Substitutions in a minibinder against universal stress protein F

The starting design is a 68-residue minibinder that cannot be placed reliably on its target, universal stress protein F from Escherichia coli. Every structure and outcome here reflects a computed view of the interface, and none comes from a laboratory measurement.

Target sequence: MNRTILVPIDISDSELTQRVISHVEEEAKIDDAEVHFLTVIPSLPYYASLGLAYSAELPAMDDLKAEAKSQLEEIIKKFKLPTDRVHVHVEEGSPKDRILELAKKIPAHMIIIASHRPDITTYLLGSNAAAVVRHAECSVLVVR

Starting design: NPPSRVSVPGVDVEGPELPPPGPDSPADLPAQEQYRARLPDGTYYFYDESEDEAAIEAHLRRLLERAQ

This is the structural model for those sequences.
């Protein structure tokens, strides 16, 4: 069984995505790995809190997921990976919880995650990366 | 920090023992003893406790070779 790498992507933050491209390509090449990309989108209560209930209906979660999947597929094109080695996942909820759940399910041998902490002179991690490092049952690469 | 059994020139390797608390230690660092490595570019690896020391060393050496 080939090694499996889980790569969470924040589709709203292209700078974080750009930081991981070379690392993902390099780790996947070492092991000829399967790469699972995951994006996690907010739940419907979040959209209501932003005032997006101005119409008679909130967007259907299936439509929000389809749009997120389309955006994630465009982002994945930036990664120079064999297309038959790429898998796409869209989930709703808390990024840290969805990342850890998927890592157990596929199962992942490695998680590659970008940190929101820009100060490279400290060991501090963003809250999602810190939770993943603490609770993951596989190796974790944190890109800063 | 205690001396690490894994040593790769050019890589800051710690563990597997947990570091003592300090001003730069994140509150959410893993509770389990595990090898941790910081590469020169600031990238940080946290190795699963199932990884053996020889595998960790080989992996870090490969990463340094690609950085050159």
């Amino acid at each position: 069984m080939n090694r499996t790498i889980l790569v969470p992507i924040d589709i709203s933050d292209s700078e974080l995505t750009q930081r991981v491209i070379s690392h993902v390509e390099e780790e996947a090449k070492i092991d000829d790995a399967e790469v699972h990309f995951l994006t996690v989108i907010p739940s419907l209560p979040y959209y209501a809190s932003l005032g997006l209930a101005y119409s008679a209906e909130l967007p259907a979660m299936d439509d929000l997921k389809a749009e997120a999947k389309s955006q994630l597929e465009e982002i994945i094109k930036k990664f120079k990976l064999p297309t038959d080695r790429v898998h796409v996942h869209v989930e709703e909820g808390s990024p840290k919880d969805r990342i850890l759940e998927l890592a157990k399910k596929i199962p992942a041998h490695m998680i590659i995650i970008a940190s929101h902490r820009p100060d490279i002179t400290t060991y501090l991690l963003g809250s999602n990366a810190a939770a993943v490092v603490r609770h993951a049952e596989c190796s974790v690469l944190v890109v800063r | 920090n205690p001396p690490s059994r894994v040593s790769v020139p050019g890589v800051d390797v710690e563990g597997p023992e947990l570091p003592p608390p300090g001003p730069d230690s994140p509150a959410d660092l893993p509770a389990q003893e595990q090898y941790r490595a910081r590469l020169p570019d600031g990238t940080y690896y946290f190795y699963d406790e199932s990884e053996d020391e020889a595998a960790i060393e080989a992996h870090l050496r490969r990463l340094l070779e690609r950085a050159q």

Each mutant is made from, and compared with, the current lead, meaning the best design so far. At first, that is the starting design.

Problem: Is the mutant with L29W in a binder loop and Y44H in the third strand predicted to bind less well than the starting design?

Solution: Yes, less well. The substitutions enlarge a hydrophobic side chain and replace a tyrosine with a smaller ring. Neither design settles into a reliable position, so contacts cannot explain the difference. The starting design remains the lead.

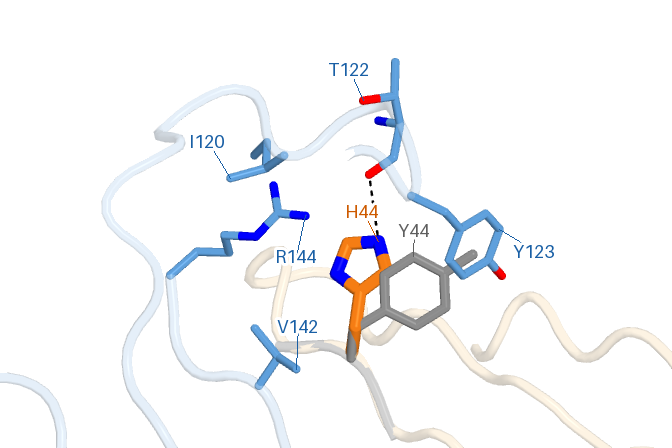
Y44H is shown near target Tyr123, Val142 and Arg144, with the old side chain in gray, the new one in orange and target residues in blue. Here and below, any dashes link polar atoms that lie close in one sampled model; some don't hold up in repeat predictions, and the text doesn't count them.

Problem: What is the expected effect on binding of Y44E and Y45V, both in the third strand?

Solution: Binding is likely much improved. The previously unplaced binder now docks in a well-defined way. Its Glu44 makes a backbone-to-backbone hydrogen bond with target Val142 and a salt bridge with target Arg144, while its Val45 rests against target Leu141. Valine favors strand conformations and may help the two strands pair, although neither substitution can be credited alone. Both are carried forward.

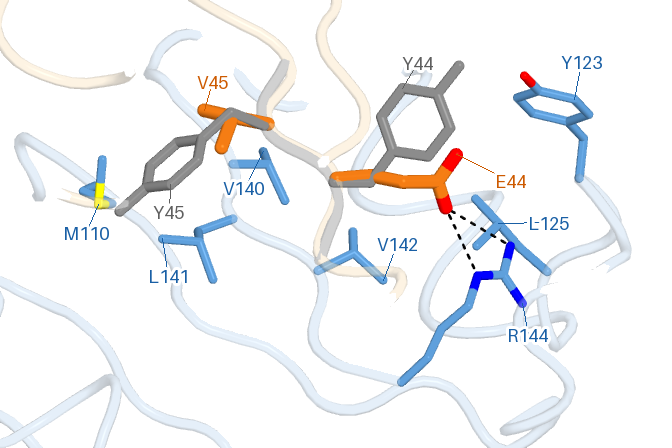
Y44E and Y45V are shown with target Leu141, Val142 and Arg144.

Problem: Is the binder predicted to bind better with the loop substitution L29D?

Solution: No, about the same. Neither leucine nor aspartate keeps a lasting contact here, which may be why the new charge is tolerated. Elsewhere, binder Arg66 gains salt bridges with target Glu26 and Glu27, while contacts with target Ile120 and Tyr123 are lost. The lead keeps Leu29.

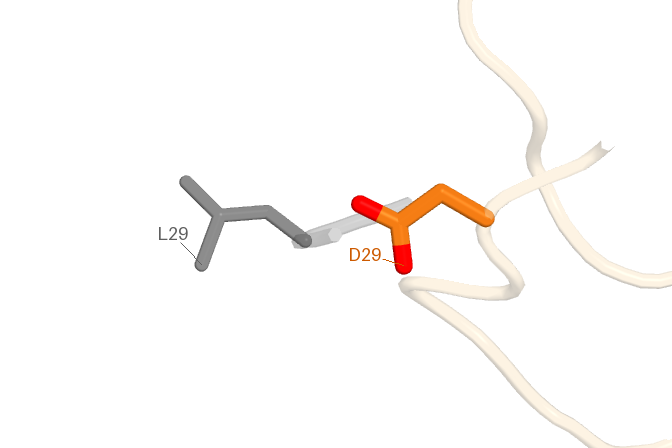
L29D is shown with the old binder laid onto the new pose and no target residue close enough to draw.

Problem: Would P40W in a loop, together with V45M in the third strand, be a gain or a loss for predicted binding?

Solution: A large loss. In the current lead, Pro40 grazes target Ile120 and Val45 sits against target Leu141, but the mutant has no dependable placement. Methionine may suit the paired strand less well than valine, or tryptophan may upset a loop shaped by proline. The two effects cannot be separated, and neither substitution is kept.

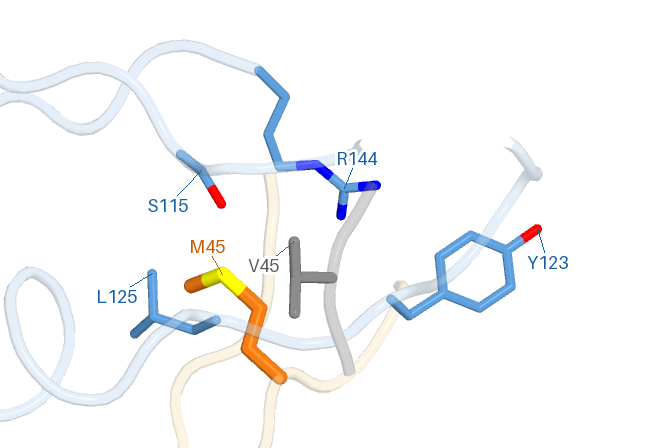
V45M is shown near target Tyr123, Leu125 and Arg144, with the old binder laid onto the new pose.

Problem: Is the mutant with D48L, in the third strand, expected to bind more tightly or more loosely than the current lead?

Solution: More tightly, by prediction. Binder Asp48 touches target Cys138 and has a backbone hydrogen bond to Ser139. Leu48 gives up that bond but lies against both Glu137 and Cys138 of the target. Removing a negative charge beside Glu137 plausibly helps, as may the larger nonpolar surface. The binder's loop also engages, with Pro19 meeting target Arg134, and Leu29 and Pro30 meeting target His135. D48L joins the lead.

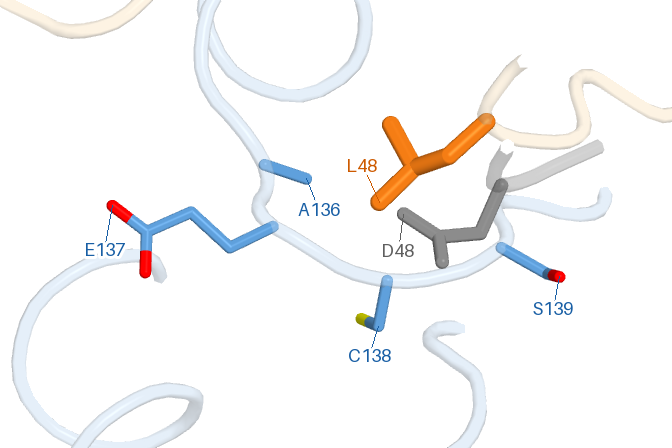
D48L is shown with target Glu137, Cys138 and Ser139.

Problem: Would P30A, in that loop, be a step backward?

Solution: Yes, predicted binding worsens. Binder Pro30 hydrogen bonds through its backbone to target His135, whereas Ala30 holds no consistent contact, and neighboring Leu29 also leaves His135. New loop contacts with target Arg134 apparently do not compensate. Proline's rigidity may hold this lead's loop in place, and Pro30 stays.

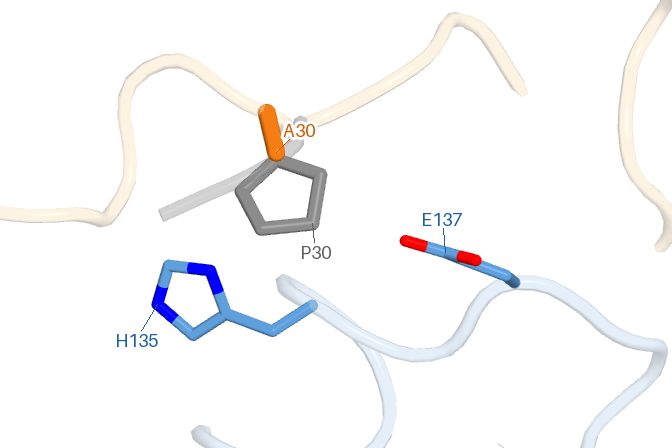
P30A is shown with target His135 and Glu137.

Problem: Is the mutant with E44Q and L48M, both in the third strand, predicted to bind less well than the current lead?

Solution: No, just as well. Binder Gln44 loses the salt bridge to target Arg144, but retains the backbone bond to Val142 and leans on Tyr123. Binder Met48 covers target Glu137 and Cys138 as leucine does. Unless opposing effects cancel, this suggests that the salt bridge is dispensable and that either nonpolar side chain serves at position 48. The lead is unchanged.

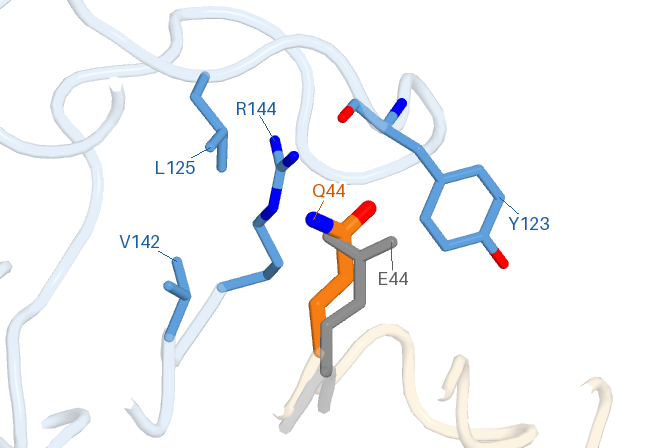
E44Q is shown with target Tyr123, Val142 and Arg144.

Problem: What binding outcome is expected from Y47H in the third strand and R66Q in the binder's helix?

Solution: Binding is likely comparable to the current lead's. Binder His47 sits against target Ser139, which tyrosine only brushes. Binder Gln66 stays against target Glu26 but lacks arginine's hydrogen bond to His23. Elsewhere, loop contacts with target Ala131 and His135 appear, while the bond from binder Glu51 to target Ser139 is among those lost. These exchanges seem to balance, and neither substitution is kept.

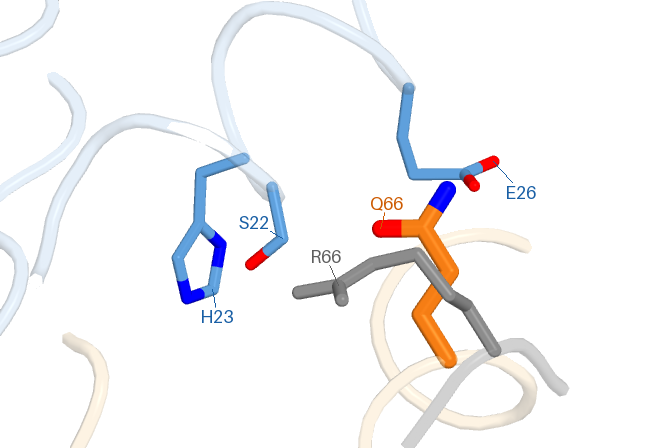
R66Q is shown with target Ser22, His23 and Glu26.

Problem: Does modelled binding improve with R66Y in the helix?

Solution: No, it stays about the same. Binder Tyr66 trades arginine's hydrogen bond to target His23 for hydrogen bonding and packing with Ser22, and still touches Glu26. This target helix appears to accept quite different partners. The lead retains Arg66.

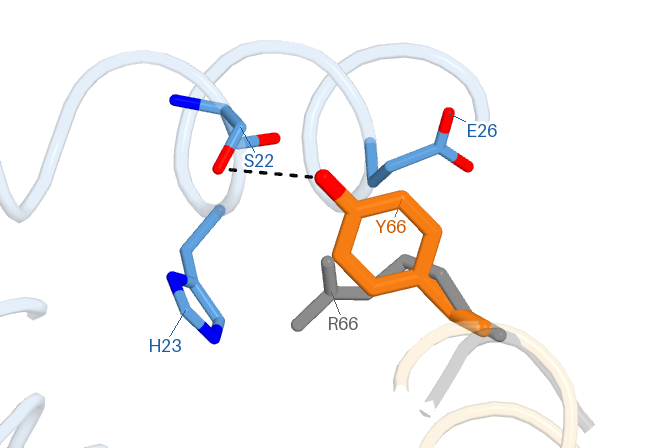
R66Y is shown with target Ser22, His23 and Glu26.

Problem: Would R36L and R38F, in the second strand, be a gain or a loss for predicted binding?

Solution: A loss. Binder Arg36 lies near the like-charged target Arg144, and leucine removes that pairing without making a stable contact of its own. Binder Phe38 rests on target Tyr123, as Arg38 does. These contacts do not explain the decline, and neither substitution can be blamed alone. Both are dropped.

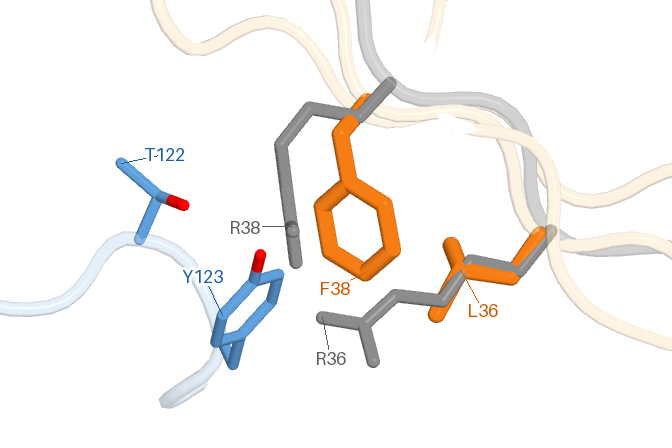
R36L and R38F are shown with target Thr122 and Tyr123.

Problem: Is the mutant with the loop substitution S25D expected to bind more tightly or more loosely than the current lead?

Solution: It is predicted to bind more tightly. Binder Ser25 only skims target Arg134 and His135. Asp25 forms a salt bridge with the arginine, and both hydrogen bonds to and presses against the histidine. A carboxylate suits this pair of donors and probably anchors the loop, where binder Pro19, Pro21 and Pro23 gain contacts with target Val133, Arg134 and Ser127, respectively. S25D is carried forward.

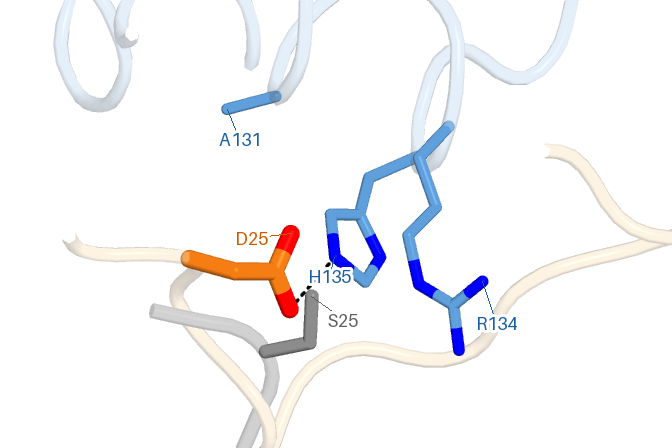
S25D is shown with target Ala131, Arg134 and His135.

Problem: Would Q32R, further along the loop, be a step backward?

Solution: Yes, computed binding worsens. Glutamine and arginine both make only glancing contact with target Arg134 and Glu137, so the local contacts reveal little. However, binder Pro19 and Pro21 lose contacts around target Val133 and Arg134, even as others form elsewhere. Added positive charge near Arg134 may shift the loop. The lead keeps Gln32.

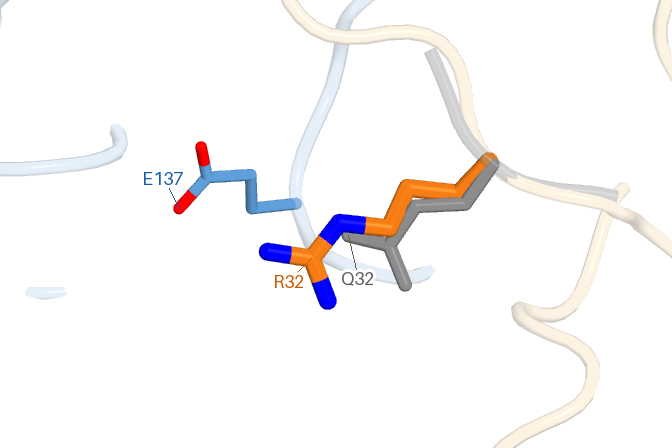
Q32R is shown with target Glu137.

Problem: Is the mutant with R66L in the helix predicted to bind less well than the current lead?

Solution: No, just as well. In this lead, Arg66 hydrogen bonds to target Ser22 and lies across Ser22, His23 and Glu26. Leucine preserves only the Glu26 contact, suggesting that the others add little. The lead is unchanged.

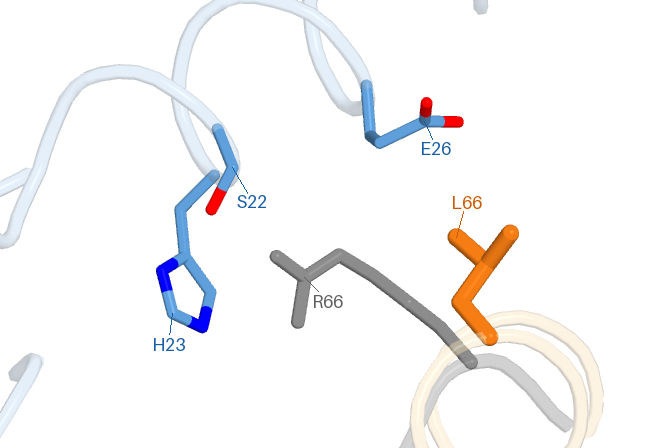
R66L is shown with target Ser22, His23 and Glu26.

Problem: What is the expected effect of R38K, in the second strand?

Solution: Binding is likely comparable. Binder Arg38 hydrogen bonds to and rests on target Tyr123, while Lys38 keeps the charge but has no persistent target contact. That interaction with Tyr123 therefore seems optional. Arg38 stays in the lead.

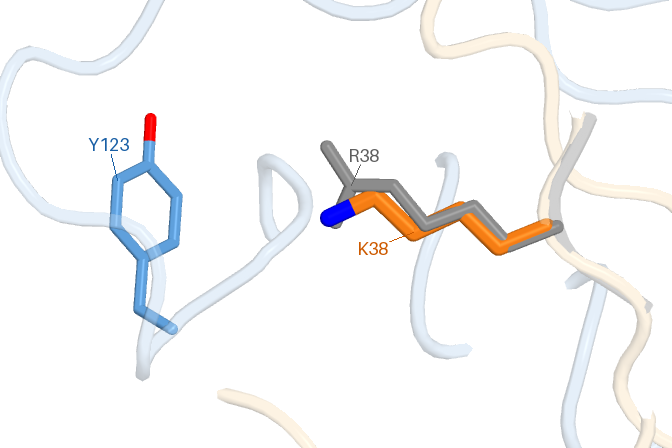
R38K is shown with target Tyr123.

Problem: Is binding predicted to improve with P30A in the loop and Q34R in the second strand?

Solution: No, it is about the same. Binder Gln34 hydrogen bonds to the backbone of target Val133, and the longer Arg34 also reaches the backbones of Ala136 and Cys138. This time Ala30 preserves the backbone bond to target His135, although binder Pro26 loses its own. Arg34 may offset a cost of alanine, or Asp25 may now steady the loop; this mutant cannot distinguish the two. Neither substitution is kept.

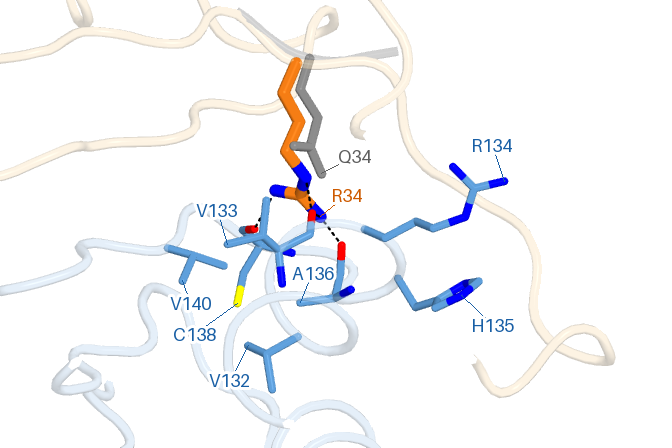
Q34R is shown with target Val133, Ala136 and Cys138.

The best design overall carries Y44E, Y45V, D48L and S25D. It has a confidently modelled interface and is predicted to bind far better than the starting design.

Final design: NPPSRVSVPGVDVEGPELPPPGPDDPADLPAQEQYRARLPDGTEVFYLESEDEAAIEAHLRRLLERAQ

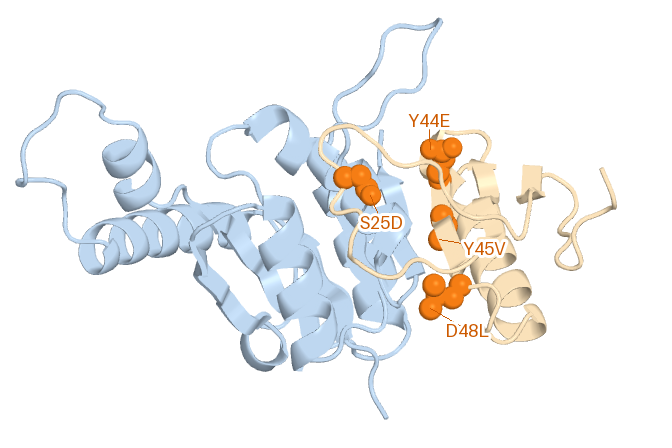
The whole final complex is shown with the target in pale blue, the binder in pale orange and the side chains that differ from the start as orange spheres.

The predictions favor a binder whose third strand pairs with the target's strand, through backbone bonds from positions 44 and 46 to target Val142 and Val140. Along it they favor glutamate or perhaps glutamine at 44, valine at 45 against target Leu141, and a nonpolar side chain such as leucine at 48, beside target Glu137 and Cys138. They also favor a proline-rich loop around target Arg134 and His135, with aspartate at 25 and proline as the safer choice at 30. Binder position 66 is permissive, and position 38 accepts arginine or lysine.

The predictions argue against aspartate at binder position 48 and arginine at 32. They also disfavor the pairs L29W with Y44H, R36L with R38F, and especially P40W with V45M, although the share of each substitution within those pairs remains unresolved.